Interviewer: The target is a restriction endonuclease from Campylobacterales.

Target sequence: MMNMVIKQIERNVIDILSQYKSNFKSKKFDTIVSDSDILMDFFNITYETKMQNMQYWNRELGKVWELITKELFTSNKLFKPPESVNFGTDRPVDYFIGNLAIDAKYRIGSGDSGTLKKFKLYGKMLKEMEYNPVFLILRNDNLPAAITAAINGGWEIISDKDAFNFIINYSGIDIVQYLACLKAKYDFLR

Starting minibinder: MEKELIRQAEELIRQFKALIADPELSEELRAAAREFLTLVQSNLARVKSVAASGLSEEGKLFQFKGIQYNITLFREVLEAIEARAAEERQ

In silico complex, binder last:
């Protein structure tokens, strides 16, 4: 009795594991996620280092992305800081260029209901004020459900290469080359 | 502004090429000079592309100012490489 029960458990466990082994072996993904980007390259942050604490690095690189894109866009005469528009205690975007209300994101990786509700709330608010809300995103490996929610909230999504081209078009500065020059300058001034 | 950007980019191209041709330049500095030569050449091409674009005159001027920022940084990189090359000869 005990031996038959144990053998049946083993058979059932093997069947489960075999099914998932087959499923995992056949699984293909169409997106190849880069293990490097222009900010990681500038700061010499390896993929392995980033994986040690993704939350920390995504938060800090997101602050860098916000701050440097804001600085570059000050070259545009239509640039306005976020405090130029009163949202009460809310700050739905990082800055403005004319009617573009821009929020700079390193990566959109959260799909929790509070985050998705904020995308829709702020998108509606900005559209009602006749702004075009834009997410300016460095990474291309964003959570698809969150991107869908942002689009449904009225946000235009500009990411990866399109984000670099957007920065050229609205600041005149090629951020990829700009960062390469700054890194080389600091490395050679030692 | 277009003609001045072209002049500055062509001057930098000549200066980076002279660095690359220097037999006493270390390979580390030579590789860096080659990389930035490519970037200056790309910006020269961009000046011409902006000039030929359908942008307004104001839009073209805005883009040319951005290219000017890059050229300023390329000059600073050139100066840094030259300074380090001089130190390496000591």

Designer: The structures and binding outcomes here are all predictions, with no measurements behind them.

Interviewer: The first change is p.Val77Phe, in the binder's third helix. How does it fare?

Designer: It is predicted to impair binding. Val77 rests against the target's Cys181 and Ala184, and with phenylalanine there the binder has no reliable placement on the target. The ring is probably too large for the space beside this target helix, so valine stays.

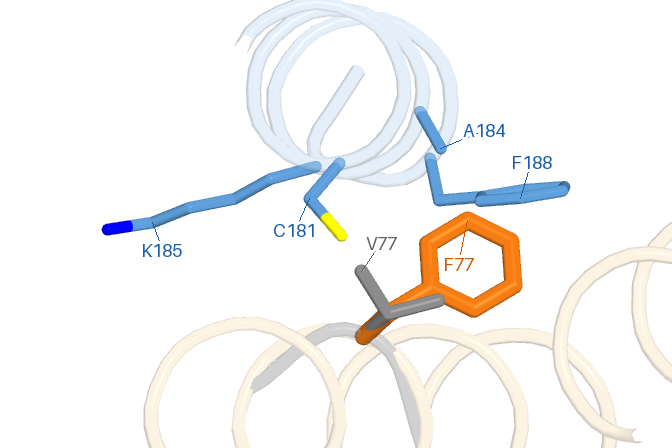
The binder's p.Val77Phe is shown with the old side chain in gray, the new one in orange, and target residues Cys181, Ala184, Lys185 and Phe188 in blue. Each close-up shows one of several predicted models, with close polar atoms joined by dashes; the text goes by what most predictions agree on, which may be fewer bonds.

Interviewer: What about p.Phe36Arg, in the second helix?

Designer: That ranks lower than the start. Phe36 covers the target's Ala180, Cys181 and Ala184, a patch of small, largely nonpolar side chains. With arginine, the modelled complex becomes uncertain, plausibly because this patch offers nothing to compensate for burying a charge.

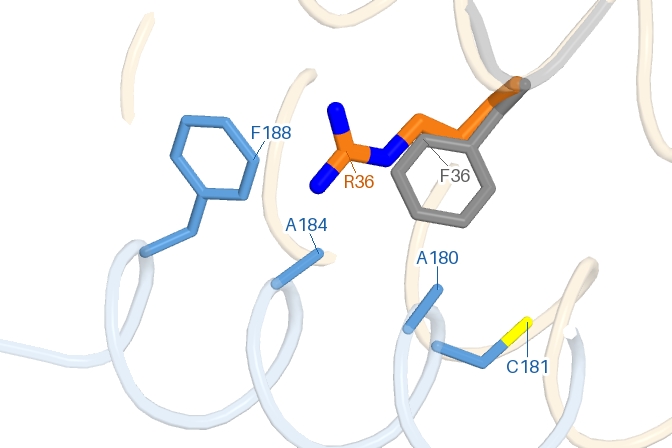
The p.Phe36Arg variant is overlaid on the earlier pose, beside target residues Ala180, Cys181, Ala184 and Phe188.

Interviewer: What does p.Glu76Arg do in the third helix?

Designer: The calculation disfavors it. Glu76 lies along the target's Lys185 and forms a salt bridge with it, while the variant has no dependable bound arrangement. Arginine would put a positive charge beside that lysine, presumably turning attraction into repulsion.

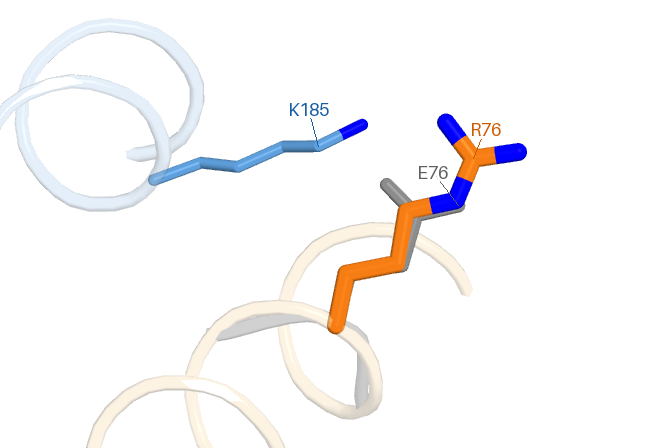
The p.Glu76Arg variant is overlaid on the earlier pose, beside the target's Lys185.

Interviewer: One turn along that helix comes p.Ala80Phe. What happens?

Designer: It comes out behind in the prediction. Ala80 tucks its methyl group against the target's Phe188 and Leu189. Crowding by the much larger ring is a reasonable guess, though the variant's placement is too uncertain to show it.

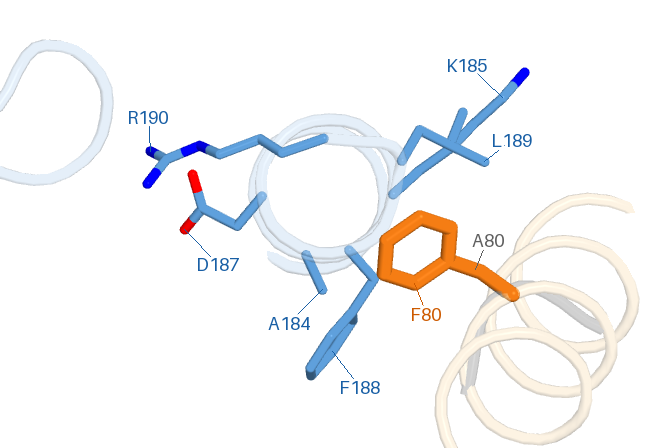
The p.Ala80Phe variant is overlaid on the earlier pose, with target residues including Lys185, Phe188 and Leu189.

Interviewer: Back at binder position 76, how does p.Glu76Gln compare?

Designer: It is predicted to be harmful, and again no convincing complex emerges. Glutamine has nearly the shape of glutamate but cannot form the salt bridge to the target's Lys185. Since both neutralizing and reversing the charge rank lower, the negative charge itself seems to matter.

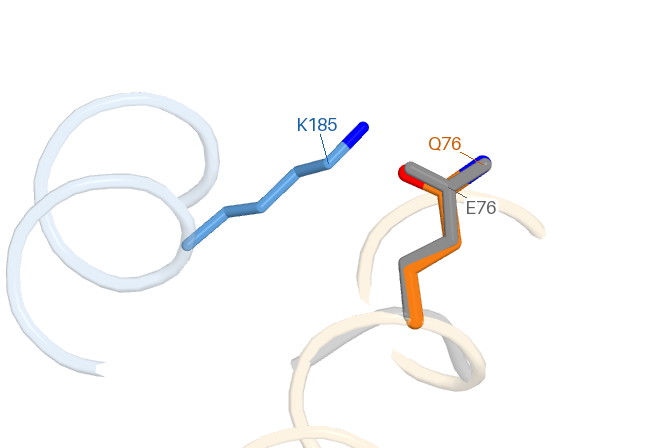
The p.Glu76Gln variant is overlaid on the earlier pose, next to the target's Lys185.

Interviewer: And p.Phe62Trp, near the beginning of the third helix?

Designer: It ranks about level, so phenylalanine stays. Phe62 touches the target's Ser75, Asn76, Tyr170, Ser171 and Gly172, of which tryptophan keeps only Gly172. Elsewhere, binder Glu28 meets target Phe188, and binder Asn70 gains a hydrogen bond to target Gln177. Those gains may offset the losses.

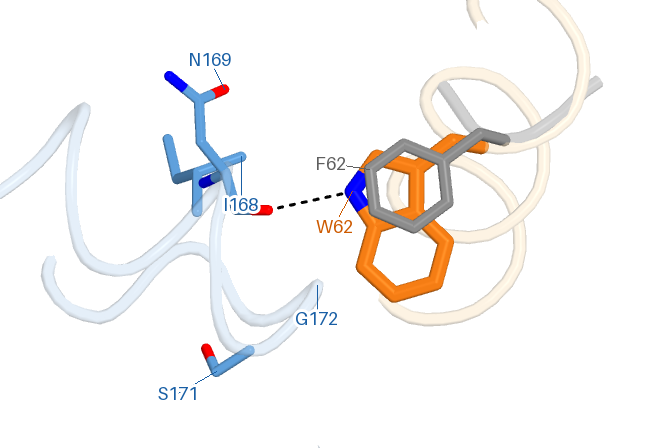
This view of p.Phe62Trp lays the old binder onto the new pose, with target residues Ile168, Asn169, Ser171 and Gly172.

Interviewer: The next step is p.Leu73Lys, midway along the same helix. What is the outcome?

Designer: Binding is predicted to be impaired. Leu73 nestles among the target's Tyr178, Cys181 and Leu182, and the lysine variant cannot be placed with any assurance. Its charged tip would have to shed water to enter that hydrophobic patch, which is likely costly.

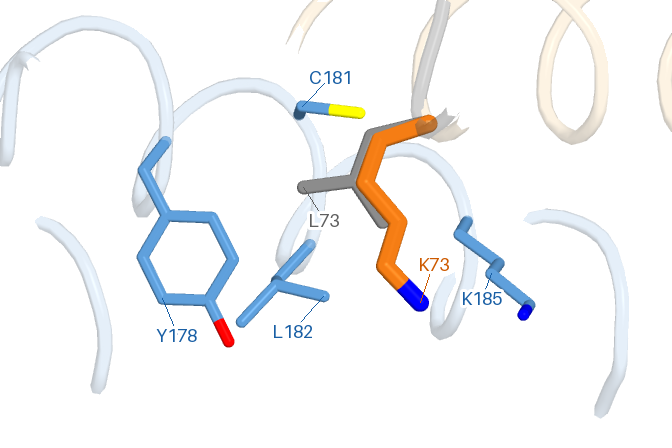
The binder's p.Leu73Lys appears with target residues Tyr178, Cys181, Leu182 and Lys185.

Interviewer: How about p.Glu58Met, where the third helix begins?

Designer: It is predicted to be harmless, with no gain, and is not carried forward. Glu58 forms a salt bridge with Lys77 in a target loop, whereas methionine finds no lasting contact. This bridge appears more dispensable than the one from binder Glu76, perhaps because it lies toward the edge of the site.

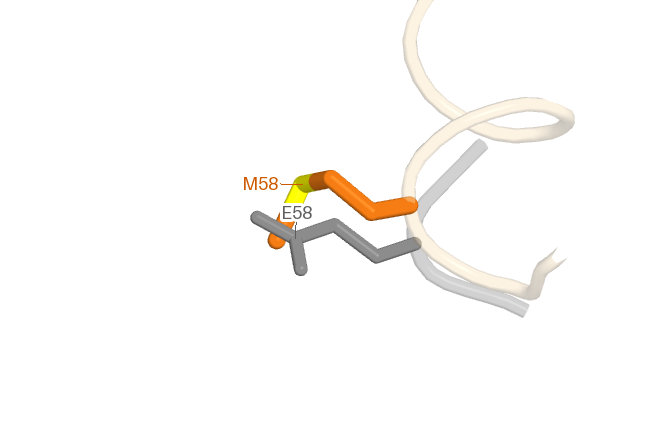
This view of p.Glu58Met lays the old binder onto the new pose, with no target residue near enough to draw.

Interviewer: Toward the other end of that helix, what does p.Ile81Val do?

Designer: The ranking hardly moves, and the start remains the working design. Both side chains lean on the target's Phe188. Valine is one carbon smaller but still branched and hydrophobic, which apparently suffices.

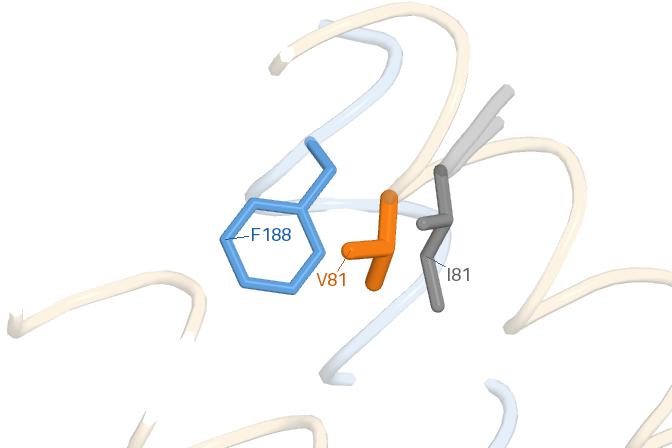
The binder's p.Ile81Val is drawn beside the target's Phe188.

Interviewer: What about p.Leu39Phe, in the second helix?

Designer: It ranks far higher and becomes the working design. Leu39 contacts the target's Gln177, while phenylalanine spans both Gln177 and Ala180. Binder Ser42 also gains a hydrogen bond to that glutamine. Because alanine is so small, it probably leaves room for a broad ring to cover more of the target helix.

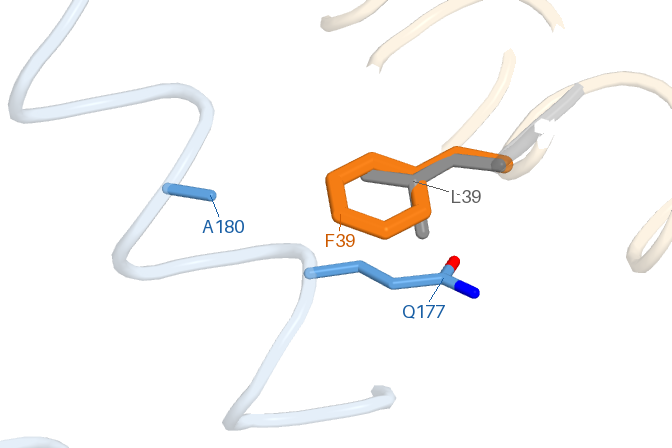
This view of p.Leu39Phe lays the old binder onto the new pose, with target residues Gln177 and Ala180.

Interviewer: On that background, how does p.Arg46Trp fare, further along the second helix?

Designer: It comes out far behind in the prediction, so arginine stays. Arg46 makes a hydrogen bond to the backbone of target Gly172, and tryptophan instead lies against target Ile168. Binder Gln63 loses its hydrogen bond to the backbone of target Asn169, and binder Phe62 trades target Asn76 for Gly172. My reading is that this stretch of backbone needs well-placed polar partners, which a bulky ring disturbs.

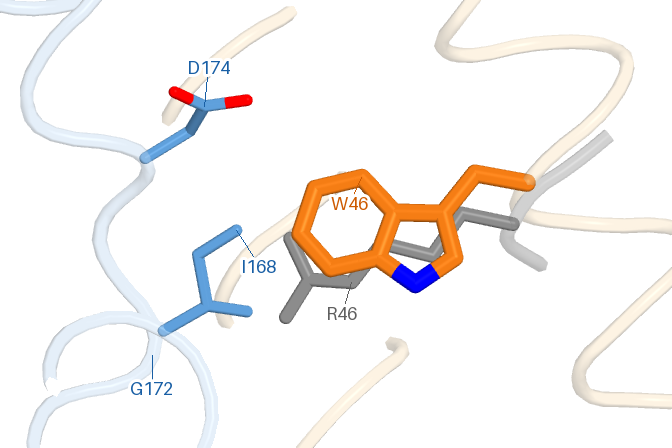
The binder's p.Arg46Trp appears with target residues Ile168, Gly172 and Asp174.

Interviewer: And p.Phe74Ile, in the third helix?

Designer: That is predicted to improve binding, and it joins Phe39 in the working design. Phe74 sits against the target's Cys181, while isoleucine only grazes Cys181 and Gln177. Binder Asn70 gains a hydrogen bond to the backbone of target Asp174, but binder Ser42 loses its bond to target Gln177, and binder Ala80 loses contact with target Phe188. A smaller side chain may let the helices settle differently, though these contacts do not clearly explain the gain.

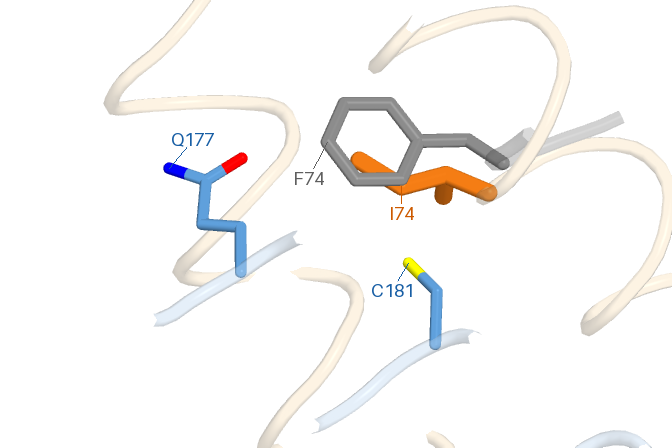
The binder's p.Phe74Ile is shown with target residues Gln177 and Cys181.

Interviewer: What happens with p.Leu29Phe, early in the second helix?

Designer: It is disfavored by the calculation, and leucine is retained. Either residue contacts the target's Phe188, so the contacts leave the result unexplained. Pairing two aromatic rings does not guarantee a better fit.

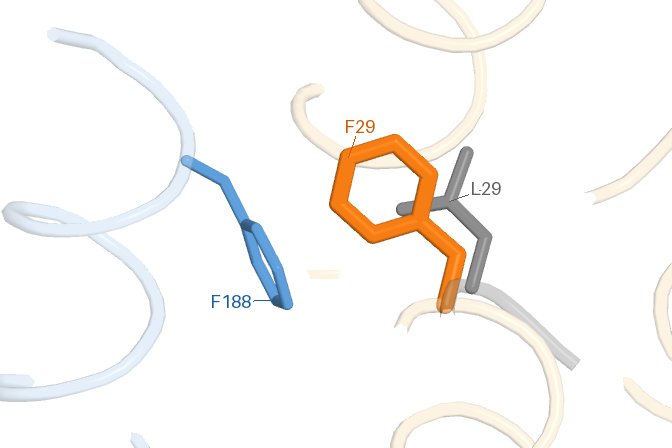
The binder's p.Leu29Phe is drawn next to the target's Phe188.

Interviewer: How does p.Tyr69Val do, in the third helix?

Designer: It comes out ahead in the prediction and is carried forward. Valine keeps the contacts that tyrosine makes with the target's Ile173 and Tyr178, and neighboring binder Asn70 now also rests against target Asp174. A compact hydrophobic group may serve this patch while letting the helix sit more snugly against the target loop.

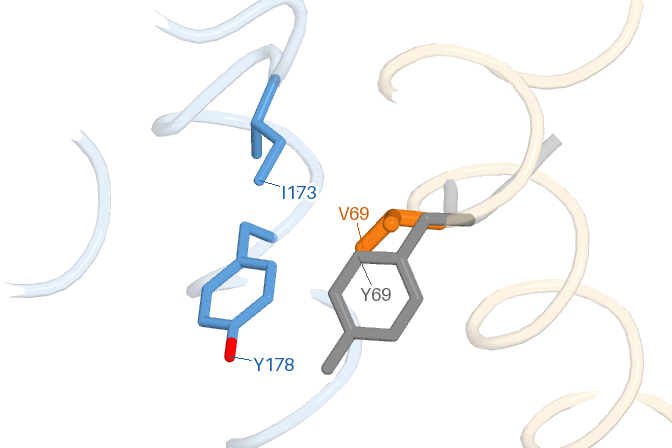
The binder's p.Tyr69Val appears with target residues Ile173 and Tyr178.

Interviewer: What does p.Glu35Asp do in the second helix?

Designer: It ranks about the same as the working design and is not kept. Glu35 only brushes the target's Ala180, and the shorter aspartate has no consistent contact. There seems to be little interaction to lose.

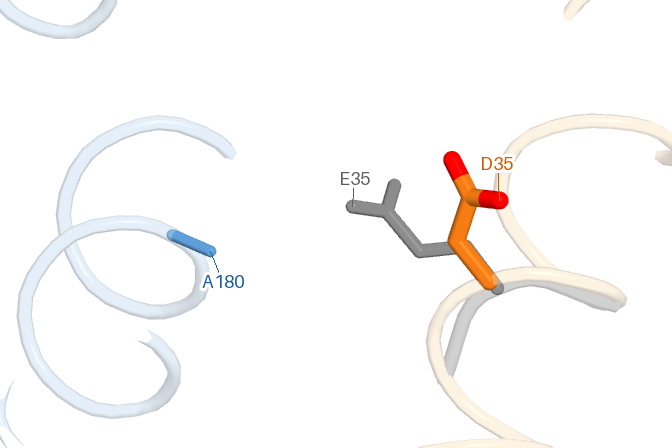
The binder's p.Glu35Asp is shown near the target's Ala180.

Interviewer: And p.Glu35Gln, at the same position?

Designer: The prediction is essentially unchanged, so glutamate stays. Glutamine skims the target's Ala180 just as glutamate does. Neither shortening the side chain nor removing its charge makes much difference, suggesting that this position contributes little.

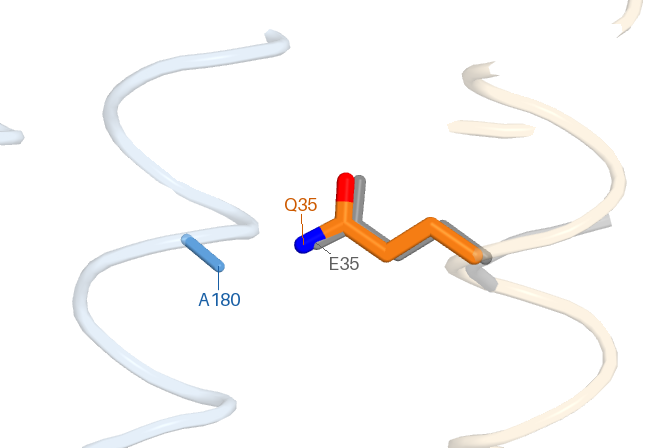
The binder's p.Glu35Gln is drawn with the target's Ala180.

Interviewer: Which design ranks highest overall?

Designer: The one combining p.Leu39Phe, p.Phe74Ile and p.Tyr69Val. It ranks far above the start, and its interface is predicted with confidence.

Its sequence is: MEKELIRQAEELIRQFKALIADPELSEELRAAAREFLTFVQSNLARVKSVAASGLSEEGKLFQFKGIQVNITLIREVLEAIEARAAEERQ

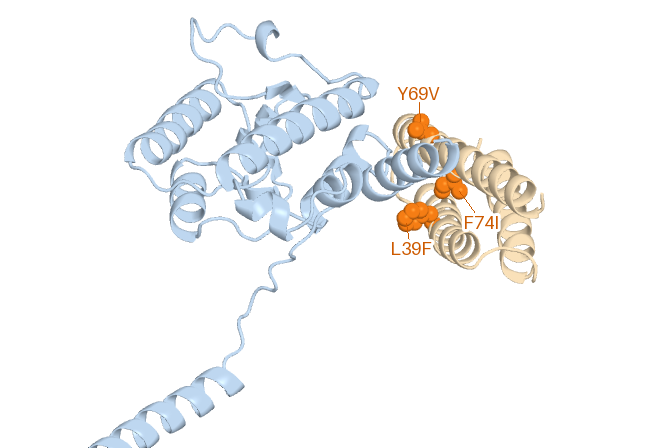
The whole final complex is shown with the target in pale blue, the binder in pale orange, and the side chains that differ from the start as orange spheres.

Interviewer: So what does this target want from a binder?

Designer: The predictions favor hydrophobic side chains of well-matched size along the target helix from Gln177 to Phe188. On the binder's second helix, that means phenylalanines at 36 and 39, over the small residues around target Ala180. On the third, it means aliphatic residues: Val69, Leu73, Ile74 and Val77. The target's Phe188 is met by binder Leu29, Ala32 and Ile81, with valine also tolerated at 81.

Around that core, the predictions favor specific polar partners. Binder Glu76 supplies a negative charge for target Lys185, and binder Arg46 reaches the backbone of target Gly172. The binder's Asn43, Gln63 and Asn70 add modelled hydrogen bonds, though no step tests them individually. Binder positions 35, 58 and 62 tolerate the changes tried.

The calculation disfavors positive charges at binder positions 36 and 73, loss of the negative charge at 76, tryptophan at 46, and phenylalanine at 29, 77 or 80. Added bulk is predicted to help at 39, while smaller side chains are favored at 69 and 74, so size has to suit the particular patch of target each residue faces.